# Tuning an antibody Fv against a HicB-like antitoxin

The target is a HicB-like antitoxin of toxin-antitoxin system domain-containing protein.

Target sequence: MESLFTAVFQKTDKWWIAFVEELPGANAQGETIDEARENLKEAVELILEANRELSEREFAGKDVIREELKIAVS

Starting Fv, its heavy chain (HC) and light chain (LC) each numbered sequentially: VH: EVQLVESGAEVKKPGSSVKVSCKASGDTFDFYTDSWVRQAPGQGLEWMGGIFSFPGQANYAQKFQGRVTITADESTSTAYMELSSLRSEDTAVYYCARSGPGFGVGGKGVYIMDVWGQGTTVTVSS VL: QSALTQPASVSGSLGQSVTISCTGSSSFNLGRRGVSWYQQHPGKAPNLMIYDTNRPSGVSNRFSGSKSGNTASLTISGLQAEDEADYYCSSLGGGDETVFGGGTKLTVL

This is the structural model for those sequences.
Amino acid sequence: MESLFTAVFQKTDKWWIAFVEELPGANAQGETIDEARENLKEAVELILEANRELSEREFAGKDVIREELKIAVS
Amino acid sequence: EVQLVESGAEVKKPGSSVKVSCKASGDTFDFYTDSWVRQAPGQGLEWMGGIFSFPGQANYAQKFQGRVTITADESTSTAYMELSSLRSEDTAVYYCARSGPGFGVGGKGVYIMDVWGQGTTVTVSS
Amino acid sequence: QSALTQPASVSGSLGQSVTISCTGSSSFNLGRRGVSWYQQHPGKAPNLMIYDTNRPSGVSNRFSGSKSGNTASLTISGLQAEDEADYYCSSLGGGDETVFGGGTKLTVL
Repeated sequence: MESLFTAVFQKTDKWWIAFVEELPGANAQGETIDEARENLKEAVELILEANRELSEREFAGKDVIREELKIAVS
Repeated sequence: EVQLVESGAEVKKPGSSVKVSCKASGDTFDFYTDSWVRQAPGQGLEWMGGIFSFPGQANYAQKFQGRVTITADESTSTAYMELSSLRSEDTAVYYCARSGPGFGVGGKGVYIMDVWGQGTTVTVSS
Repeated sequence: QSALTQPASVSGSLGQSVTISCTGSSSFNLGRRGVSWYQQHPGKAPNLMIYDTNRPSGVSNRFSGSKSGNTASLTISGLQAEDEADYYCSSLGGGDETVFGGGTKLTVL
């Protein structure tokens, strides 16, 4: 089951501007809506990766439990 | 071409606040990012925070969280940075910087700082 | 301590090439992140030189950016006296903030 995010797109004069409602900092642009969409997917991947790296640094060497959390949403 | 003009130099006492403005002129952007970067005497560049003109979301460096507020007034093409609870260590040159769309294409997760103001010197002394 | 490490200084002779490095810390991966480079002359605002290996309009083709593994590099060929300045790399930090490297002073001999 893939994760679902809500993308918001706005057309400006020459650009499509995009962000994800559920993930602060996930922003992208494109000359077309399709380009903006693909760029937004990359931004989401990078933001999630950056947040994971920050967490790993903060807890490096500490005694913690890590596990996957699965949430069923319909 | 976009030009950024910052407000004038300020001398402040510890414990007070400063609000620096950054006005764009020329071929202004219909979407932009605005960053605030400071530089203490003899020191490197320090990113303080920024704002995306859409959806108007500000992001702050953790070091300044709670003391810095960044806003934008689209009607005047002016962004503001307010730093509160000033200390002598806040003595620095404060730069604004902006970029339009196209520099951030691909979602690389950074503020690109294409056009810079000339800097605002803030001196905090008793 | 910065998440991006640059050498404090680099030197080169007129007409030669130099490379300035910017390395992410061991838990800070630059591989997929965009890296930008800024030049700053004394008393002046910084100037954008490179964004994710691209050169803005008006920047000399003597400046180029590259990235390999966890290290980004700014290369300046055909060194000129006016290239003497401070150089900063910048990239995404955690929590969606942007960070600068500590800066590198380039001396042209």

Every structure and outcome here is computed, and none has been tested at the bench.

## LC CDR3 and the HC loops

Trial 1 puts isoleucine in place of HC Thr33, threonine in place of HC Ala58 and alanine in place of LC Asp96. The predicted grip on the target tightens. LC Ala96 keeps the aspartate's contact with Gly25 and adds Ile47 (residues without HC or LC are the target's). A methyl group plausibly suits that nonpolar spot better than a carboxylate. Neither HC position touches the target steadily, but indirect effects cannot be excluded. All three mutations carry forward into the incumbent, the best design so far.

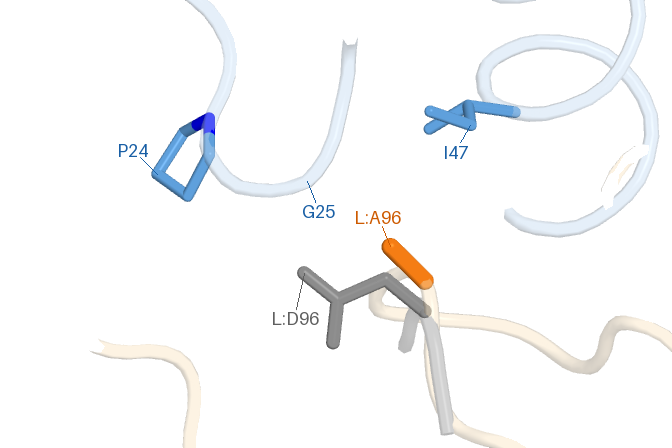
Alanine (orange) in place of LC Asp96 (gray), beside target Pro24, Gly25 and Ile47 (blue). Dashes in these pictures mark polar contacts in a single prediction; the description keeps to bonds found in a majority of the models.

Trial 2 puts aspartate in place of HC Phe31, arginine in place of HC Pro101 and isoleucine in place of LC Gly94. There is reason to expect far weaker binding, so the incumbent stays. Originally, HC Phe31 rests on Ile17, HC Pro101 rests on Trp15, and LC Gly94 skims a target helix. The variant cannot be placed reliably, leaving no new contacts to interpret.

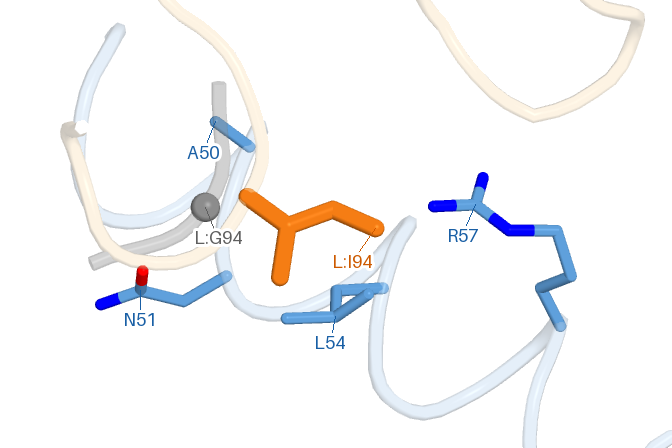
Isoleucine in place of LC Gly94, overlaid on the earlier pose near target Ala50, Asn51 and Leu54.

In trial 3, carrying tyrosine in place of HC Pro101, the binder forms an interaction predicted to roughly match the incumbent's. The pose shifts. Where proline met Trp15, tyrosine lies against Asn39, Glu42 and Leu46, hydrogen-bonds to Glu42 and engages Gln29 through its backbone. A richer set of contacts need not mean a better design, and the proline stays.

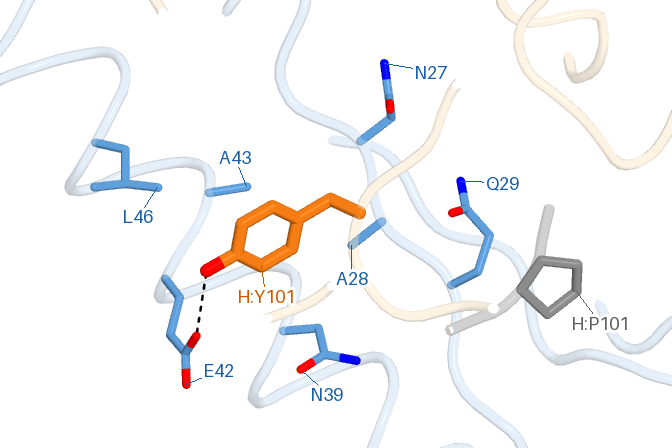
Tyrosine in place of HC Pro101 near target Gln29, Glu42 and Leu46, with the old binder overlaid on the new pose.

## LC CDR1 at the helix, HC CDR2 at the strands

Trial 4, tryptophan in place of LC Arg33: a far worse predicted binder. The arginine lies against Ala50 and forms a salt bridge with Glu53, while the variant yields no trustworthy pose. A rigid, neutral ring cannot replace that charge pairing, which may explain the loss. The incumbent keeps its arginine.

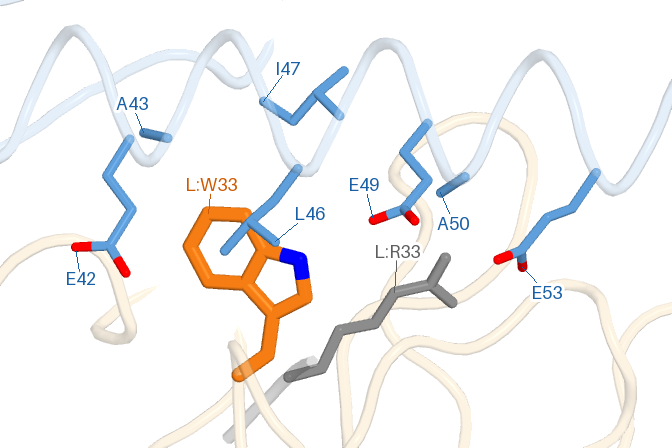
Tryptophan in place of LC Arg33, overlaid on the earlier pose near target Glu49, Ala50 and Glu53.

Trial 5 puts asparagine in place of HC Phe54. The modelled grip neither tightens nor loosens appreciably. The ring covered Val8, Gln10, Ile17 and Phe19, whereas the amide hydrogen-bonds to Gln10, and HC Phe52 picks up Phe19. These gains may offset the lost packing. The mutation is not kept.

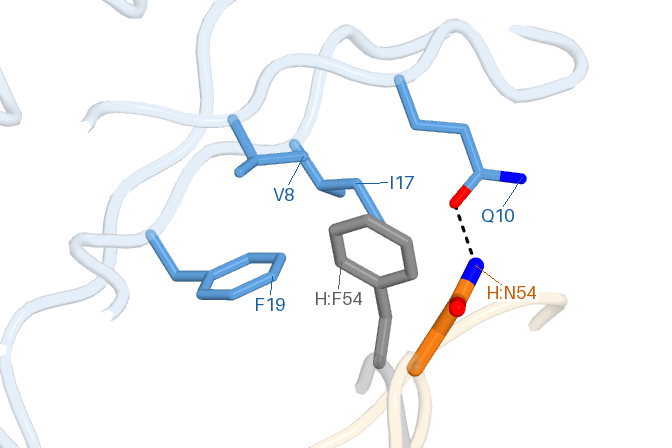
Asparagine in place of HC Phe54, with target Val8, Gln10, Ile17 and Phe19.

## The loops along the target's helical face

Trial 6 puts phenylalanine in place of both HC Gly107 and LC Arg33. Weaker binding is to be expected. HC Phe107 only grazes Asn27, and LC Phe33 settles on Leu46, giving up Ala50 and the Glu53 salt bridge. Nearby backbone hydrogen bonds, from LC Ser27 to Arg57 and LC Asn29 to Glu53, also vanish, suggesting that the arginine helps anchor its loop. Neither mutation is kept.

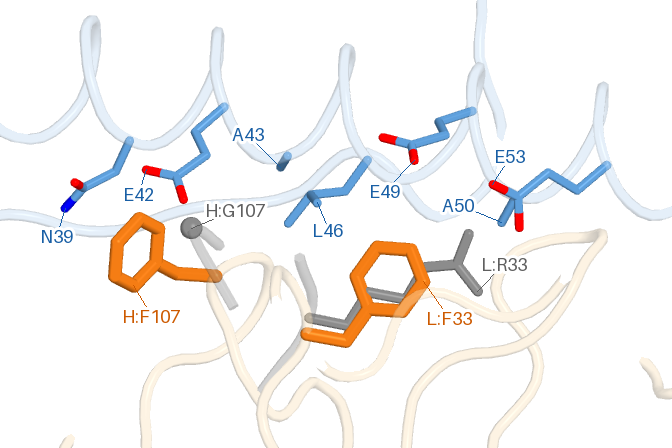
Phenylalanine in place of HC Gly107 and LC Arg33, with target Glu42, Leu46, Ala50 and Glu53.

In trial 7, carrying lysine in place of HC Gly107, valine in place of LC Arg33 and isoleucine in place of LC Gly94, the binder forms a far weaker predicted interaction than the incumbent, which stays. No dependable pose emerges. Valine cannot pair with Glu53, and both glycines sat close to the target where added bulk might not fit, so any of the mutations could contribute.

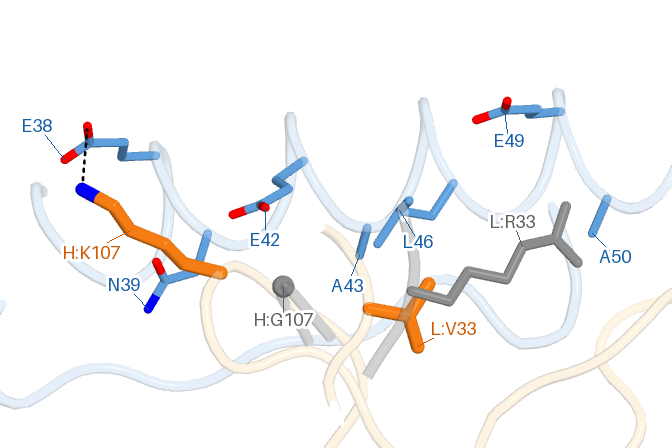
Lysine in place of HC Gly107 and valine in place of LC Arg33, with target Glu42, Leu46 and Glu49.

Trial 8, tyrosine in place of HC Asp30 and histidine in place of LC Arg32: essentially no change in predicted binding. The aspartate touched Thr12 but sat near the like-charged Asp13, while tyrosine just brushes Lys14. Histidine loses the arginine's salt bridge to Glu49. Relief of a repulsion may cancel loss of an attraction, or neither may matter much. Both mutations are set aside.

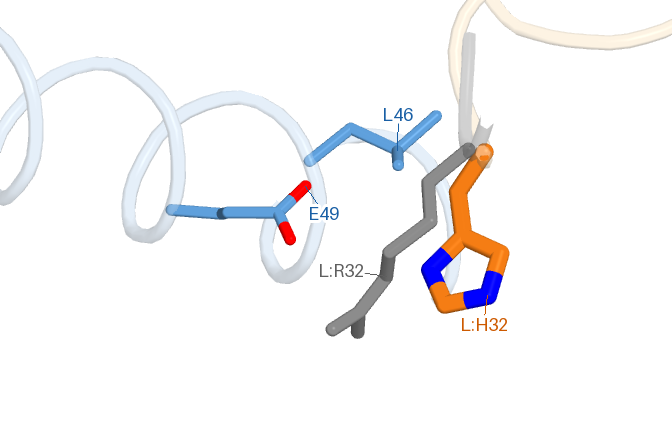
Histidine in place of LC Arg32, beside target Leu46 and Glu49.

Trial 9 puts glycine in place of HC Lys108 and phenylalanine in place of LC Ala96. The computed grip loosens sharply, with no reliable pose, and the incumbent stands. The lysine hardly reached Leu46, whereas the alanine nestled against Gly25 and Ile47. A phenyl ring may overfill that space, although a new glycine could also make HC CDR3 too flexible.

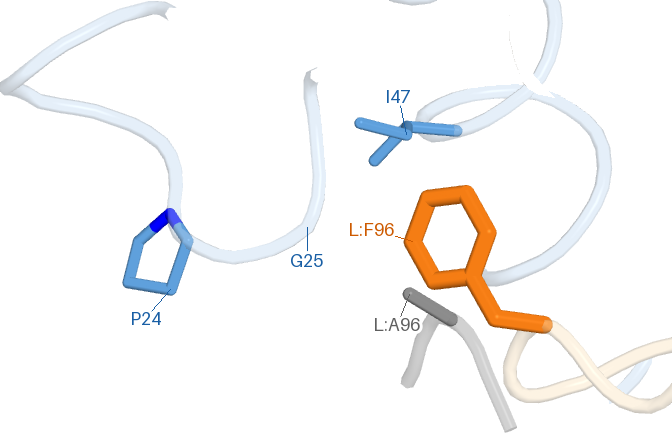
Phenylalanine in place of LC Ala96, with target Pro24, Gly25 and Ile47.

Trial 10 puts leucine in place of HC Ile33 and histidine in place of LC Phe28. There is reason to expect about the same binding. Before and after, the HC position has no lasting target contact and the LC position only skims Glu53, so both appear peripheral. Neither mutation carries forward.

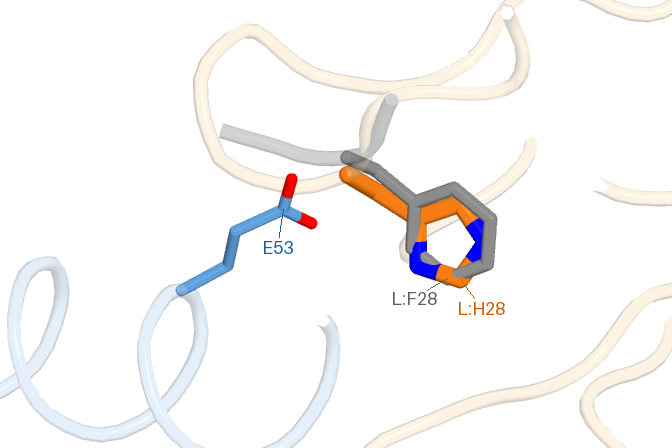
Histidine in place of LC Phe28, beside target Glu53.

In trial 11, carrying isoleucine in place of LC Gly94, the binder forms an interaction predicted to be far weaker than the incumbent's. The glycine, which stays, lies just at the surface of Ala50, Asn51 and Leu54. A branched side chain may collide with this helix or distort the loop, though without a credible pose the mechanism is uncertain. This mutation alone could account for trials 2 and 7, so those say little about their other mutations.

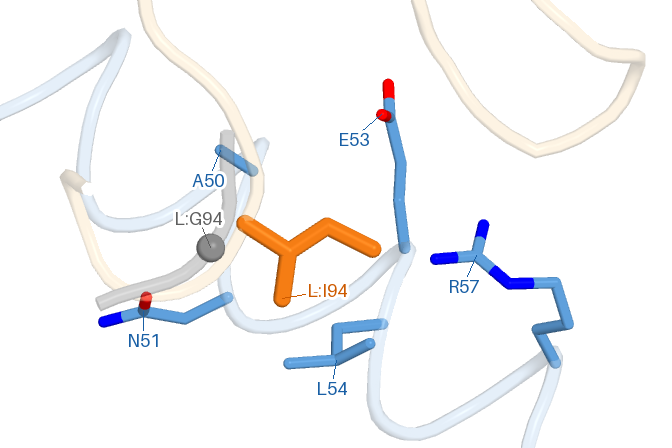
Isoleucine in place of LC Gly94, overlaid on the earlier pose near target Ala50, Asn51, Glu53 and Leu54.

Trial 12, tryptophan in place of HC Tyr111 and tyrosine in place of LC Arg32: a worse predicted binder. HC Trp111 reaches Leu46, where the old ring only brushed Gly25. LC Tyr32 lies against Glu49 and Glu53 and hydrogen-bonds to the latter, but the Glu49 salt bridge is gone. The pose also shifts, and LC Arg33 leaves Ala50. These losses may outweigh the new packing, and both mutations are dropped.

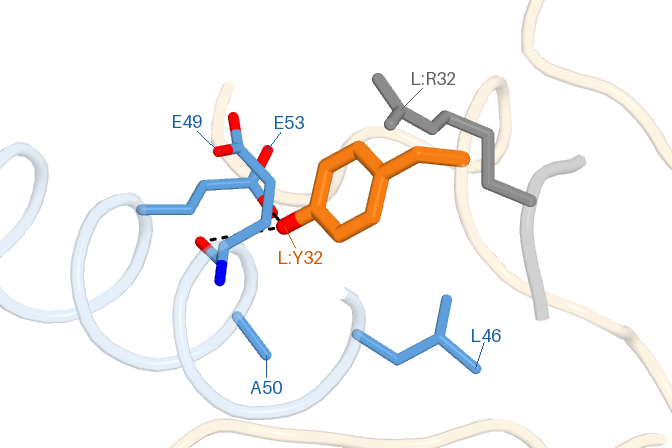
Tyrosine in place of LC Arg32, with target Leu46, Glu49, Ala50 and Glu53.

## HC CDR3, HC CDR2 and the target's strands

Trial 13 puts isoleucine in place of HC Pro55, asparagine in place of HC Val105 and methionine in place of HC Lys108. The predicted grip hardly changes. HC Ile55 meets Phe19 as proline did, and HC Asn105 gives up only faint contacts. HC Met108 gains packing against Glu42 and Leu46, but HC Phe54 leaves Phe19. The exchange looks roughly even, and the incumbent remains.

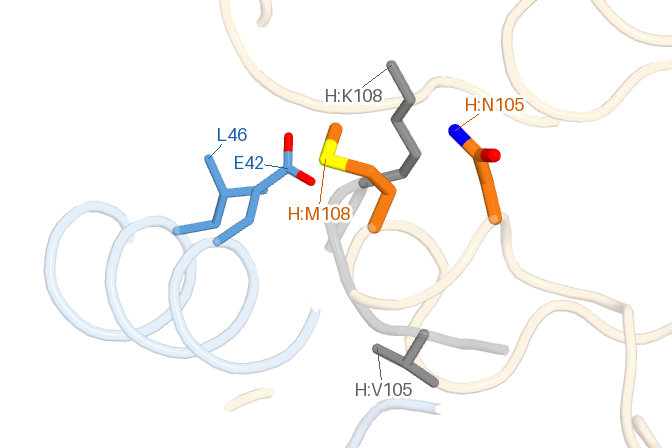
Asparagine in place of HC Val105 and methionine in place of HC Lys108 near target Glu42 and Leu46, with the old binder overlaid on the new pose.

Trial 14 puts glutamate in place of HC Ser99 and serine in place of HC Val110. There is reason to expect stronger binding, and both join the incumbent. Their own contacts do not explain it: neither old residue touched the target steadily, and of the new ones only HC Glu99 grazes Gln29. The effect may come through loop shape. HC Gly102 gains a backbone hydrogen bond to Gln29, HC Asn59 meets Gly25, and HC Gln57 moves its hydrogen bond from the backbone of Gly25 to that of Val20.

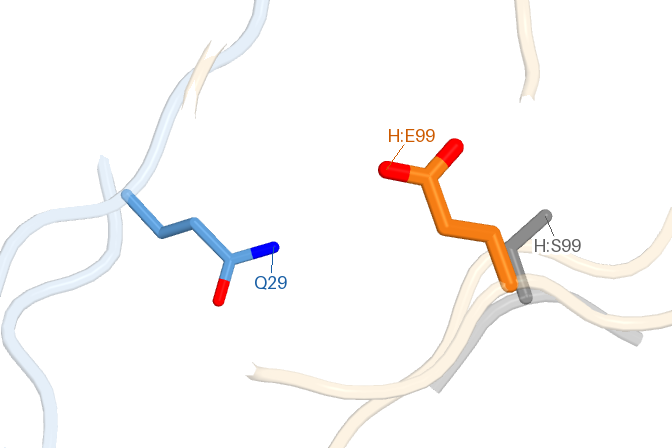
Glutamate in place of HC Ser99, beside target Gln29.

In trial 15, carrying leucine in place of HC Phe54, the binder forms a stronger modelled interaction than the incumbent and replaces it. Leucine touches Gln10 and Ile17 just as the ring did, while HC Pro101 leaves Trp15 and LC Leu92 leaves Ala50. The contacts offer no clear reason for the gain. Perhaps a smaller side chain that is still nonpolar fits these strands more comfortably.

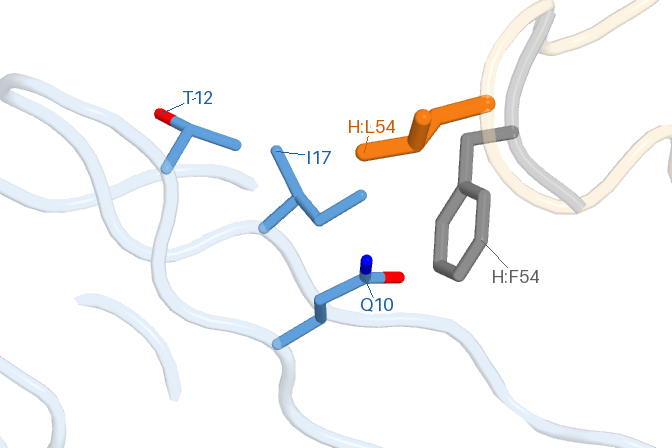
Leucine in place of HC Phe54, with target Gln10, Thr12 and Ile17.

## Around LC CDR3 and HC CDR2

Trial 16, phenylalanine in place of HC Leu54 and tyrosine in place of LC Gly95: a far worse binder by prediction. The restored ring touches Gln10 but misses Ile17, and HC Phe31 loses Thr12 and Trp15. LC Tyr95 keeps the backbone hydrogen bond to Asn51 and adds packing on target Leu54. Undoing trial 15 probably costs something, and bulk in LC CDR3 may add to it. Neither mutation is kept.

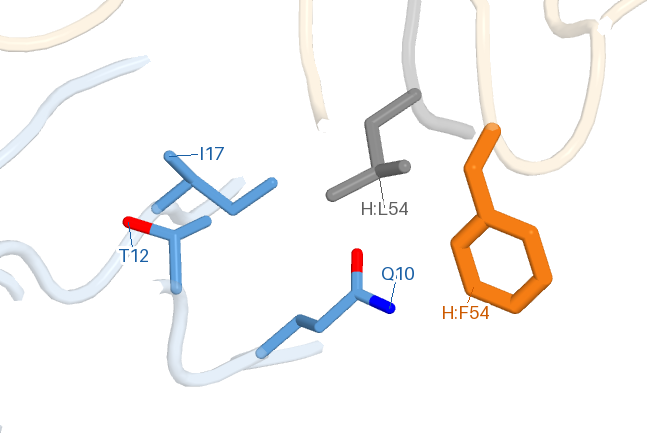
Phenylalanine in place of HC Leu54, with target Gln10, Thr12 and Ile17.

Trial 17 puts arginine in place of HC Lys108, leucine in place of LC Arg33 and serine in place of LC Ala96. The predicted grip loosens greatly. HC Arg108 gains a salt bridge to Glu42, and LC Ser96 keeps Ile47 while hydrogen-bonding to the Pro24 backbone. However, LC Arg33 by now pairs with Glu49 as well as Glu53, and leucine offers only packing on Leu46. That loss is the likeliest cause, and the incumbent stays.

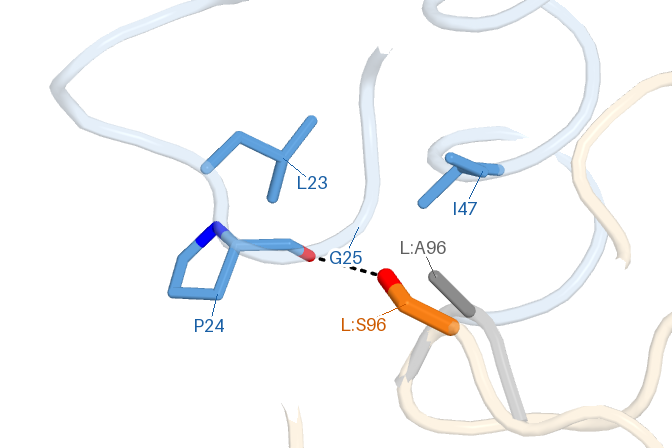
Serine in place of LC Ala96, with target Leu23, Pro24, Gly25 and Ile47.

Trial 18 puts tryptophan in place of HC Gln57, phenylalanine in place of HC Thr58 and histidine in place of LC Asn29. Binding is expected to weaken. HC Trp57 lies on Phe19 and Glu21 but forfeits the hydrogen bond to the Val20 backbone, and HC Phe58 loses a faint contact with Pro24. LC His29 engages Glu53 more extensively. Since HC Leu54 also leaves Gln10 and HC Asn59 leaves Pro24, the large rings may be unseating HC CDR2. All three mutations are dropped.

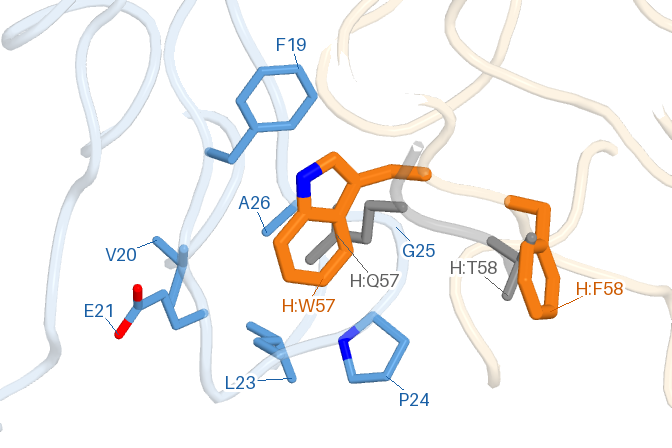
Tryptophan in place of HC Gln57 and phenylalanine in place of HC Thr58, with target Phe19, Val20, Glu21 and Pro24.

## The whole interface

The best design is that of trial 15, carrying HC Ile33, HC Leu54, HC Thr58, HC Glu99, HC Ser110 and LC Ala96. It is predicted to bind far better than the starting Fv, with moderate confidence in the modelled interface.

Final sequence: VH: EVQLVESGAEVKKPGSSVKVSCKASGDTFDFYIDSWVRQAPGQGLEWMGGIFSLPGQTNYAQKFQGRVTITADESTSTAYMELSSLRSEDTAVYYCAREGPGFGVGGKGSYIMDVWGQGTTVTVSS VL: QSALTQPASVSGSLGQSVTISCTGSSSFNLGRRGVSWYQQHPGKAPNLMIYDTNRPSGVSNRFSGSKSGNTASLTISGLQAEDEADYYCSSLGGGAETVFGGGTKLTVL

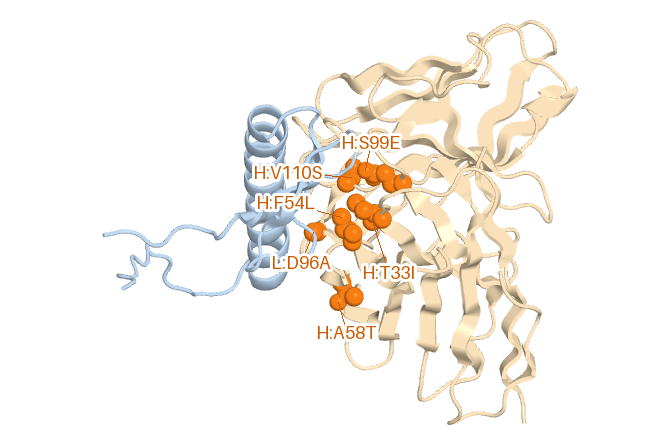
The final complex, with the target pale blue, the binder pale orange and side chains that differ from the start as orange spheres.

Along the target's acidic helix, the predictions favor a long, positive side chain at LC position 33, where arginine pairs with Glu49 and Glu53. Every variant replacing it fares worse, though only tryptophan is tested alone. LC Arg32 seems more negotiable. In LC CDR3 they favor small residues: LC Gly94 most clearly and, on evidence from combined mutations, LC Gly95 at Asn51 and LC Ala96 against Gly25 and Ile47.

On the strands, the predictions favor nonpolar cover of the Ile17 and Phe19 patch by HC Phe31, HC Phe52, HC Pro55 and HC Leu54, where leucine outperforms phenylalanine. Hydrogen bonds from HC Gln57 to Val20 and HC Gly102 to Gln29 border this patch. HC Glu99 and HC Ser110 help as a pair, apparently indirectly.

The predictions argue against removing the charge of LC Arg33, adding bulk at LC positions 94 to 96 and, more tentatively, placing large rings at HC positions 57 and 58. Larger side chains here often win local contacts without improving predicted binding, so each is best judged by what happens across the whole interface.